Student: The target is a STAS-like domain-containing protein from Gammaproteobacteria, possibly just one domain of it, with this sequence: MNTIKVFELSGKNAVSIQGGRKLHEKIKDDLLAGRSVELDFEGVKIFASPFFNSSIGVFIKDIPIQTLMQRLEVKNLEQNGKELLNHVIDNAIRYYKSEGSIKNAFDEDPSEH

The binder is a nanobody, numbered sequentially along its chain, and it starts as: QVQLVESGGGLVQPGGSLRLSCAASGFFIETFDMYWVRQAPGKGPEWLSHMAALTGDTKYTDSVKGRFTISRDNAKNTLYLQMNSLKPDDTAVYYCVAVSVMIPGLEYWGQGTQVTVSS

The two are predicted to dock like this:
Amino acid sequence: MNTIKVFELSGKNAVSIQGGRKLHEKIKDDLLAGRSVELDFEGVKIFASPFFNSSIGVFIKDIPIQTLMQRLEVKNLEQNGKELLNHVIDNAIRYYKSEGSIKNAFDEDPSEH
Amino acid sequence: QVQLVESGGGLVQPGGSLRLSCAASGFFIETFDMYWVRQAPGKGPEWLSHMAALTGDTKYTDSVKGRFTISRDNAKNTLYLQMNSLKPDDTAVYYCVAVSVMIPGLEYWGQGTQVTVSS
Repeated sequence: MNTIKVFELSGKNAVSIQGGRKLHEKIKDDLLAGRSVELDFEGVKIFASPFFNSSIGVFIKDIPIQTLMQRLEVKNLEQNGKELLNHVIDNAIRYYKSEGSIKNAFDEDPSEH
Repeated sequence: QVQLVESGGGLVQPGGSLRLSCAASGFFIETFDMYWVRQAPGKGPEWLSHMAALTGDTKYTDSVKGRFTISRDNAKNTLYLQMNSLKPDDTAVYYCVAVSVMIPGLEYWGQGTQVTVSS
């Protein structure tokens, strides 16, 4: 299992699309190859939906939820980050599960994720 | 917004049956470990039944095994507890609890529904 210290990528603030893309690129090859990844959020204090959407939410498009649940582990995430991540995952599942063909219409940068 | 809303509680005579429902929103019930928990007056919580995320594998405590059945309807995003052969000892507030598999330490509780088994 590969453990990623998210603080080393984003610092205290996990808020930006660009930061989320860095994390996504860091972990996608392992997840796609069937390896487990652990995300360690120690030290990360501020969270926003763009970060979680671009780092984790986008996996819902191409990785079955069962597989993602088995391969992606999270630790040291504060309560507000946990709730925000859950919200992002719920939205992503709703978006990709029911409207795969409409996904492109919602691929614009909506700040309300 | 995450919400768990229990219903179906009430007053029933010993030997009777009730079916509890737990309607969930803000997450997909299939992806969470789901539990029924009860708390009788003056007692600690008792975790009665478990339905595993995805597989739907079920487990029960000895006190309810054979009498209670947990089930879920993923299309309605609803968890159920069928309670048969009810006893006065089953009197409690019954809670639906969702525990995230992907996000350790994240869990949600409903407000509970009262079940009273009395002559």

Where does it sit on the target?

Tutor: Mostly on helices. All the structures and binding effects here come from computation, not measurement. The binder's T31 in CDR1, L54 in CDR2, and V101 and M102 in CDR3 gather around the target's M69. Further along CDR3, I103, P104 and L106 meet the target's V74, K82, L85 and N86, and Y108 hydrogen-bonds to that N86. The binder's F28 lies against the target's I93 and R94.

Student: Each variant changes one binder residue and is compared with the parent, the best design so far. What does L to F at position 54 do?

Tutor: Predicted affinity stays about the same. Like leucine, the ring rests against the target's Q66 and M69, and it also reaches I65. Meanwhile the binder's M102 loses touch with the target's L68, so gain and loss may cancel. The parent keeps L54.

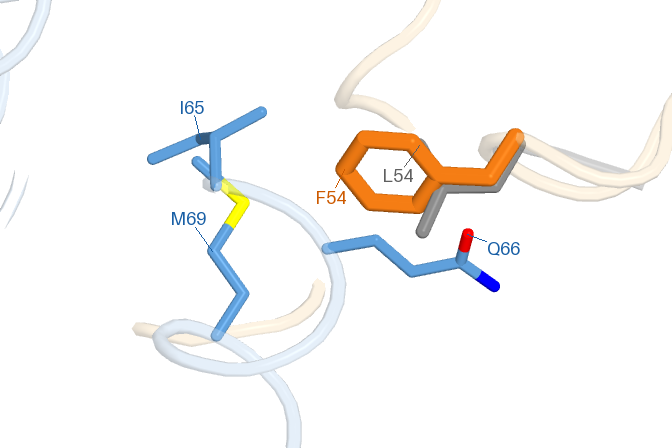
L to F at position 54 beside I65, Q66 and M69, with the old side chain gray, the new one orange and the target's residues blue. Dashes in these pictures mark polar contacts in a single prediction; the text counts only contacts that most of the models share.

Student: And V to I at position 101, in CDR3?

Tutor: Predicted affinity decreases sharply, and the variant cannot be placed reliably on the target. Valine sits against the target's M69. Isoleucine's extra carbon may crowd that spot, but without a trustworthy structure this is a guess.

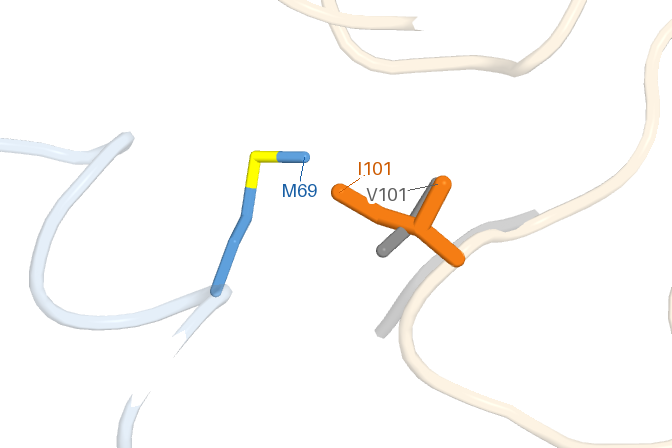
V to I at position 101 near the target's M69, with the variant laid onto the parent's pose.

Student: What about G to L at position 105, in the same loop?

Tutor: There is a large decrease in predicted affinity, with no dependable binding pose. Glycine only grazes the target's Q79 and K82. It can adopt backbone angles that other residues find costly, so it may matter for the loop's shape.

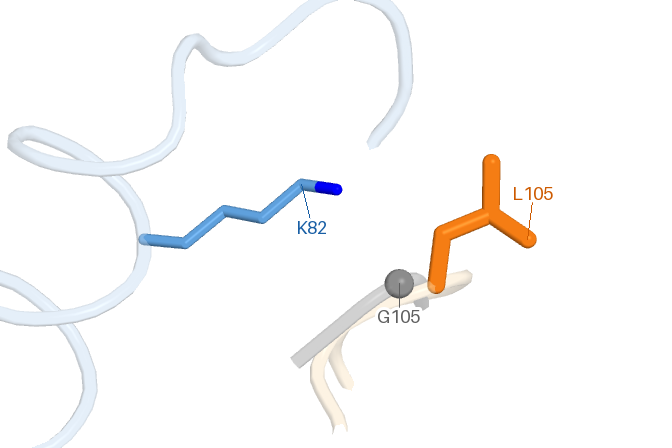
G to L at position 105, with the target's K82.

Student: How does T to S at position 31 fare?

Tutor: Predicted affinity decreases steeply, and how the variant sits is uncertain. Threonine leans on the target's M69. Serine keeps the hydroxyl but lacks the methyl group, which suggests that the nonpolar part is what counts here.

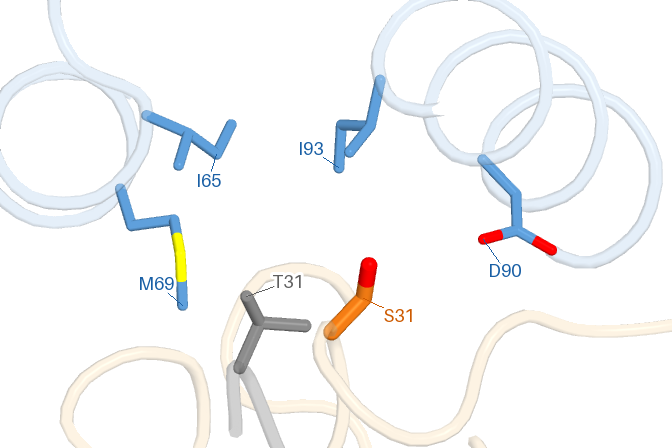
T to S at position 31, among the target's I65, M69, D90 and I93.

Student: Staying in CDR1, what of F to I at position 28?

Tutor: Predicted affinity decreases. Phenylalanine spans the target's I93 and R94, whereas isoleucine touches only I93. A flat aromatic ring can lie along an arginine side chain, and the shorter, branched replacement seems unable to cover that surface.

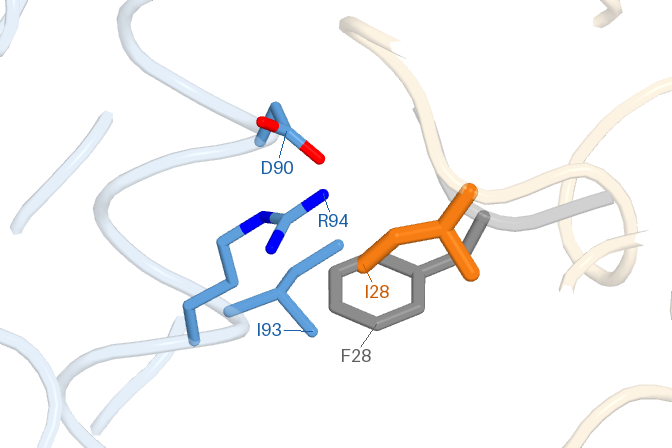
F to I at position 28, with the target's D90, I93 and R94.

Student: What happens with L to W at position 54?

Tutor: The result is a large decrease in predicted affinity, and no pose can be trusted. Leucine and phenylalanine both fit against the target's Q66 and M69, so tryptophan's double ring may exceed the room available.

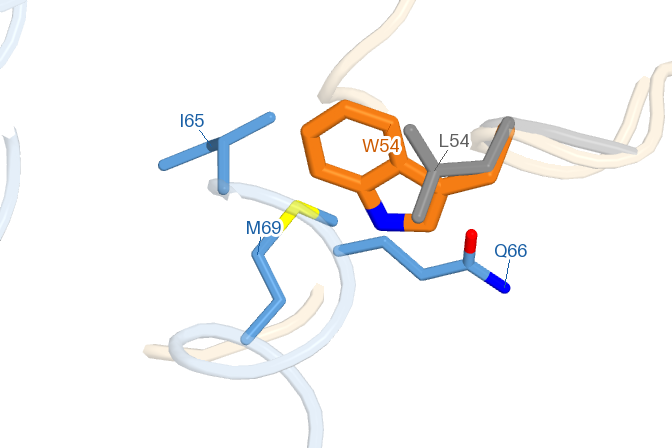
L to W at position 54 near the target's I65, Q66 and M69, with the variant laid onto the parent's pose.

Student: And G to D at position 105?

Tutor: Predicted affinity decreases. Aspartate, like glycine, only brushes the target's Q79 and K82, and forms no salt bridge with the lysine. Since both a greasy and a charged replacement lose ground, glycine's small size or backbone freedom is probably the useful feature.

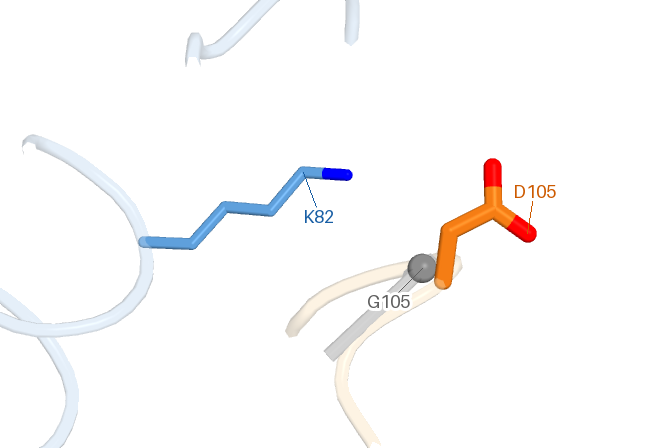
G to D at position 105, with the target's K82.

Student: What does F to L at position 28 give?

Tutor: A sharp decrease in predicted affinity, with the variant's placement left in doubt. Neither leucine nor isoleucine replaces the ring against the target's I93 and R94, so being hydrophobic appears insufficient. Why leucine does worse is unclear. The starting design remains the parent.

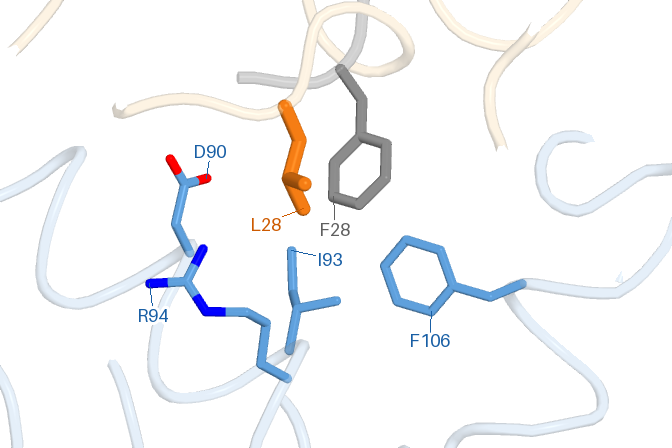
F to L at position 28, with the target's D90, I93, R94 and F106.

Student: How about T to I at position 31?

Tutor: Predicted affinity increases greatly. Isoleucine keeps the contact with the target's M69 and adds one with the target's F106, which the binder's E30 now touches too. It is branched like threonine, with an ethyl group in place of the hydroxyl. Taken with serine, this suggests that the spot rewards nonpolar bulk. The variant with I31 becomes the parent.

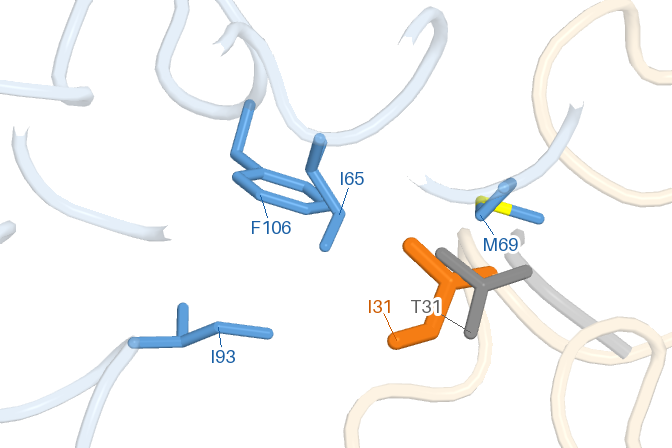
T to I at position 31, among the target's I65, M69, I93 and F106.

Student: On that parent, what does P to R at position 104 do in CDR3?

Tutor: It increases predicted affinity. Proline's backbone made a hydrogen bond to the target's K82, a role that now passes to the binder's G105. Arginine forms salt bridges with the target's E38 and E73 and lies along K75. Its backbone also hydrogen-bonds to that of the target's V74, as does the backbone of the binder's M102, whose side chain gains a contact with the target's L72.

Student: Isn't the target's K75 positive too?

Tutor: Yes, but the acidic partners and backbone pairing apparently outweigh that repulsion. Arginine brings both a charge and a backbone NH, which proline lacks, and this variant cannot separate their effects. The new parent carries I31 and R104.

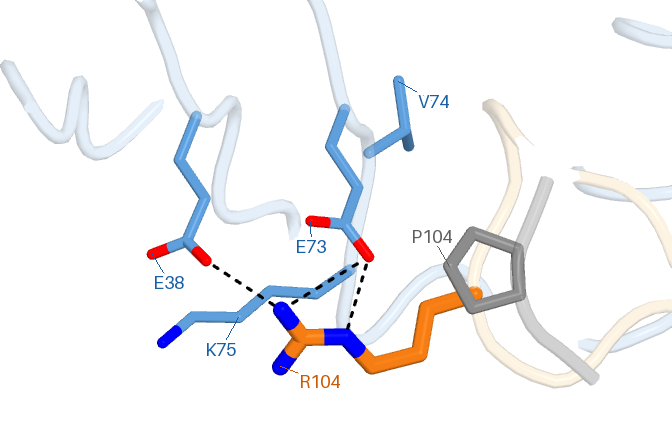
P to R at position 104, with the target's E38, E73, V74 and K75.

Student: What follows from F to Y at position 27, in CDR1?

Tutor: Predicted affinity decreases. Phenylalanine skims the target's N86, D90 and R94, and tyrosine skims only the last two. The added hydroxyl may be poorly accommodated, but such faint contacts do not really explain the result.

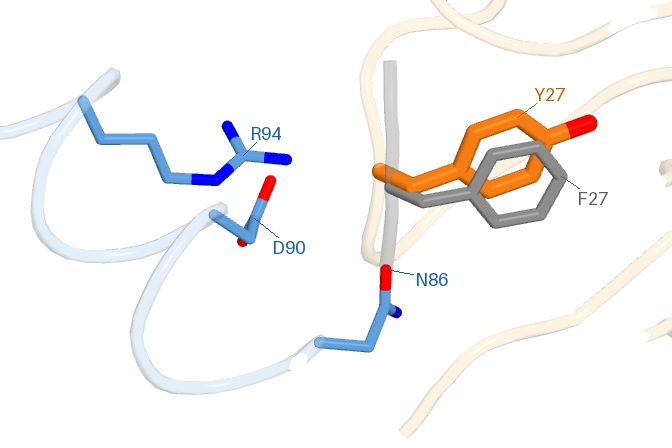
F to Y at position 27, with the target's N86, D90 and R94.

Student: And I to V at position 103, in CDR3?

Tutor: Predicted affinity decreases a great deal. Isoleucine nestles against the target's K82, L85 and N86. Valine, a carbon shorter, keeps K82 and L85 but no longer reaches N86, probably leaving a close-fitting site underfilled.

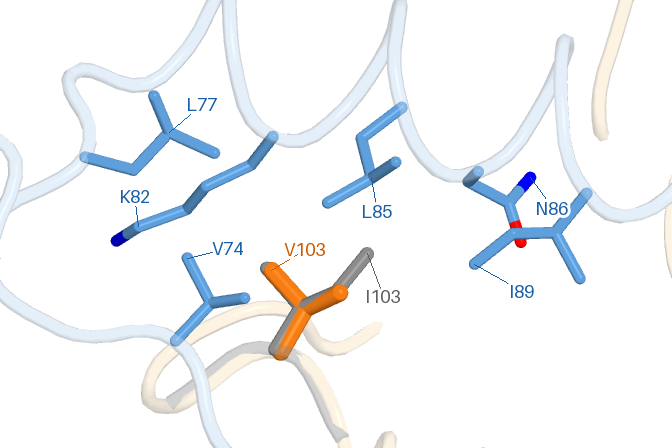
I to V at position 103, among the target's V74, L77, K82, L85, N86 and I89.

Student: What about F to T at position 32, in CDR1?

Tutor: That brings a large decrease in predicted affinity. Phenylalanine has only a glancing contact with the target's N86, and threonine has no lasting contact at all. The binder's Y108 also loses its hydrogen bond to N86, so the ring may help position neighboring binder residues.

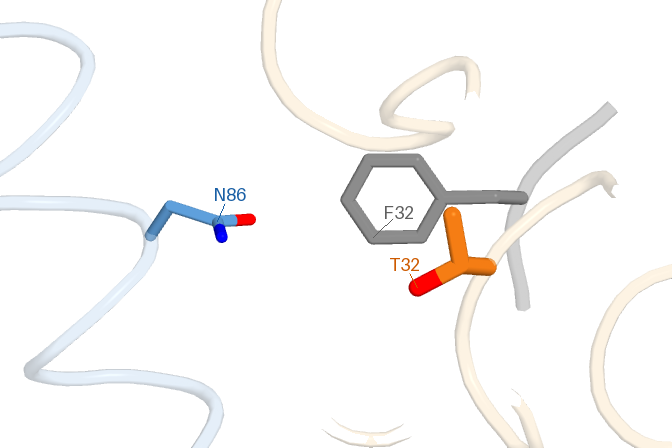
F to T at position 32, with the target's N86.

Student: How does I to M at position 103 compare with the parent?

Tutor: Predicted affinity decreases sharply. Methionine still meets the target's K82, L85 and N86, but the loop's other contacts shift. The binder's R104 loses its backbone pairing with the target's V74 and its packing against K75, and takes over the hydrogen bond to K82 from the binder's G105. The binder's F28 gains a contact with the target's D90, evidently too little to compensate. Considering valine as well, this site seems to need both isoleucine's length and its branched shape.

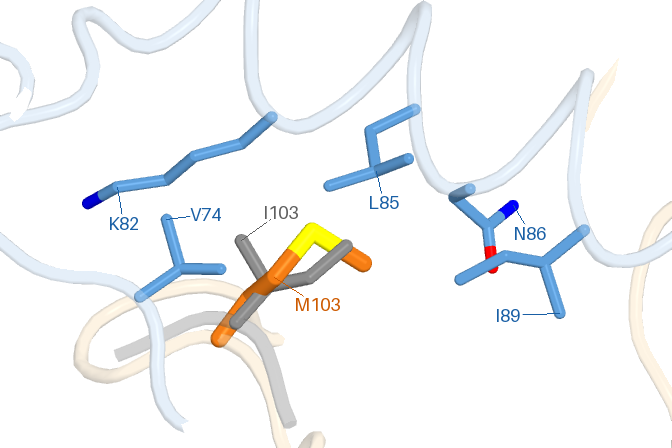
I to M at position 103, among the target's V74, K82, L85, N86 and I89.

Student: And F to L at position 32?

Tutor: The decrease in predicted affinity is large. Leucine gives up the light touch on the target's N86 and makes no persistent contact instead. This time the binder's Y108 keeps its hydrogen bond, so losing that bond cannot explain both variants. More likely the aromatic ring supports the binder's own loops.

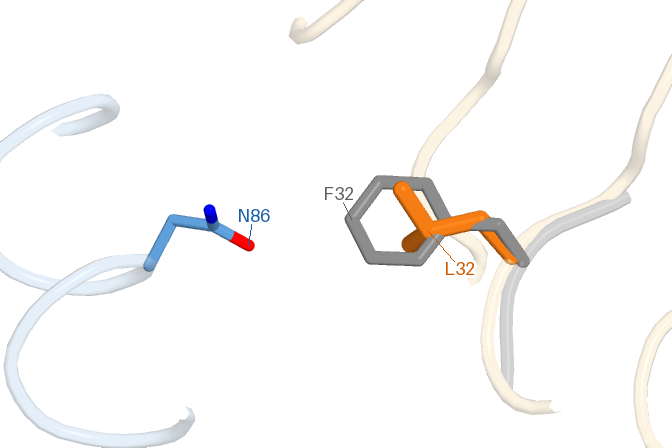
F to L at position 32, with the target's N86.

Student: What does L to N at position 54 do?

Tutor: It leaves predicted affinity essentially unchanged. Asparagine is polar but near leucine in size, and it lies against the same target residues, Q66 and M69. This position seems tolerant of different chemistry, short of tryptophan's bulk. L54 stays.

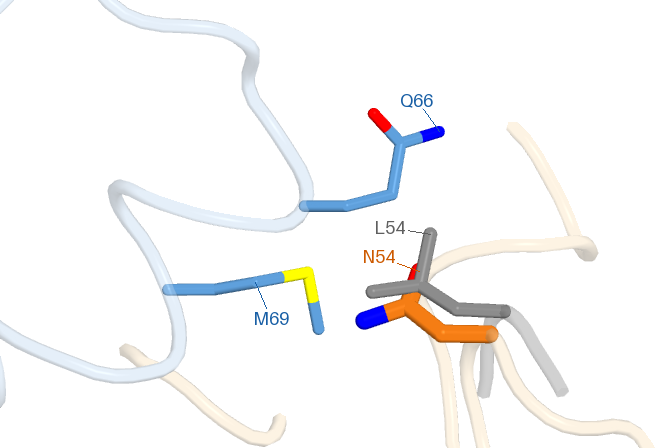
L to N at position 54, with the target's Q66 and M69.

Student: What about F to L at position 27?

Tutor: Predicted affinity holds roughly level, so the parent keeps F27. Leucine drops the faint contact with the target's N86 and still brushes D90 and R94. Tyrosine has the same contacts, which suggests that its cost comes from its hydroxyl or size, and that a ring is optional here.

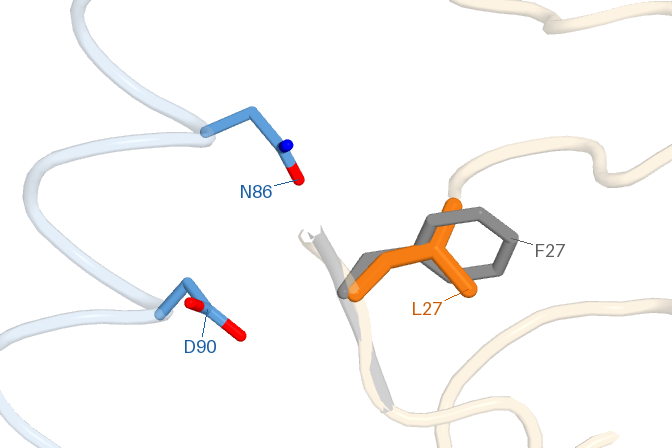
F to L at position 27, with the target's N86 and D90.

Student: And L to D at position 106 of the binder's CDR3?

Tutor: Predicted affinity decreases steeply. Leucine lies against the target's K82 and N86. Aspartate still touches K82 and hydrogen-bonds to N86, while the binder's I103 trades its contact with the target's N86 for one with V74. No salt bridge forms with K82, and a hydrogen bond probably cannot repay the cost of stripping water from a charge and losing leucine's nonpolar surface.

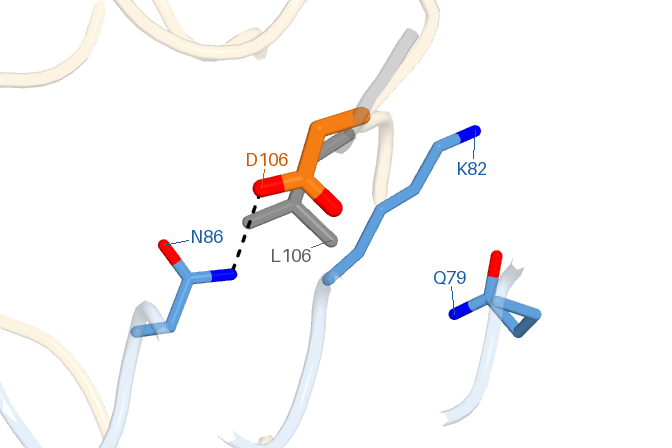
L to D at position 106, with the target's Q79, K82 and N86.

Student: How does E to M at position 30, in CDR1, turn out?

Tutor: Predicted affinity hardly moves. In this parent the glutamate has no consistent contact with the target, whereas methionine reaches the target's A105 and F106. The binder's R72 also forms a salt bridge with the target's D109, which the binder's N74 touches as well. These contacts lie near the end of the target chain, which may be too mobile to offer much. The change is not carried forward.

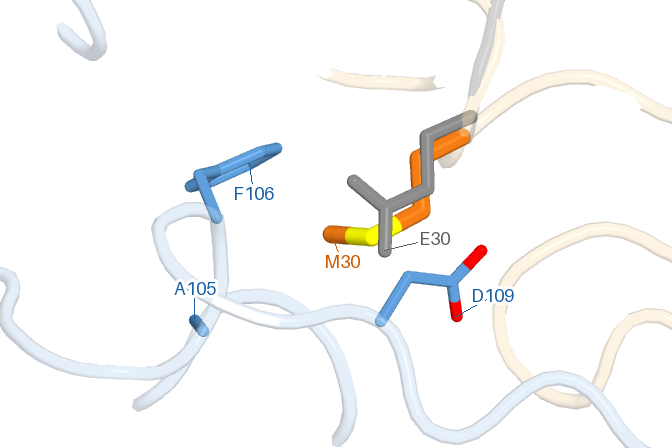
E to M at position 30, with the target's A105, F106 and D109.

Student: Which design is best overall?

Tutor: The one combining T to I at position 31 with P to R at position 104. Its predicted affinity is far above the starting design's, and its interface is modelled with confidence. There I31 rests on the target's M69, without a steady contact to the target's F106. The sequence is: QVQLVESGGGLVQPGGSLRLSCAASGFFIEIFDMYWVRQAPGKGPEWLSHMAALTGDTKYTDSVKGRFTISRDNAKNTLYLQMNSLKPDDTAVYYCVAVSVMIRGLEYWGQGTQVTVSS

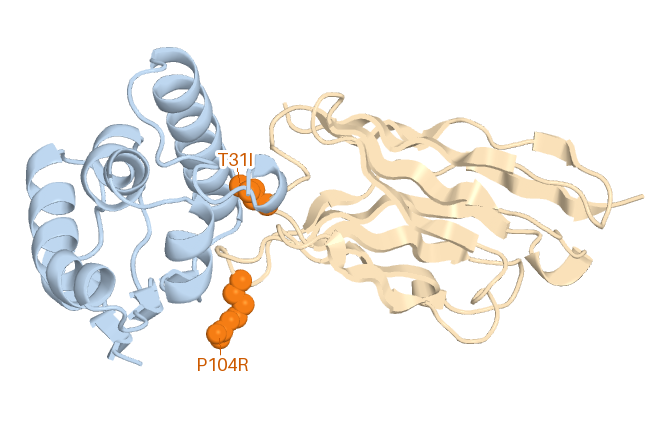
The whole final complex, with the target pale blue, the binder pale orange and the side chains that differ from the start as orange spheres.

Student: So what does this target want from a binder?

Tutor: The predictions favor closely fitted nonpolar side chains on its helices: isoleucine at binder position 31 and valine at 101 against the target's M69, and isoleucine at 103 and leucine at 106 around the target's K82 and N86. The binder's M102 and Y108 also contribute contacts, though no variant tests them. At 104, arginine is favored, reaching the target's E38 and E73 while its backbone pairs with V74.

They also favor phenylalanine at binder position 28, over the target's I93 and R94, along with phenylalanine at 32 and glycine at 105, which probably shape the loops. Binder positions 27, 30 and 54 allow some latitude, although tyrosine at 27 and tryptophan at 54 lower predicted affinity. Avoid shrinking 31, enlarging 101, reshaping 103, removing the rings at 28 and 32, or placing aspartate at 105 or 106 merely because the target's K82 is nearby.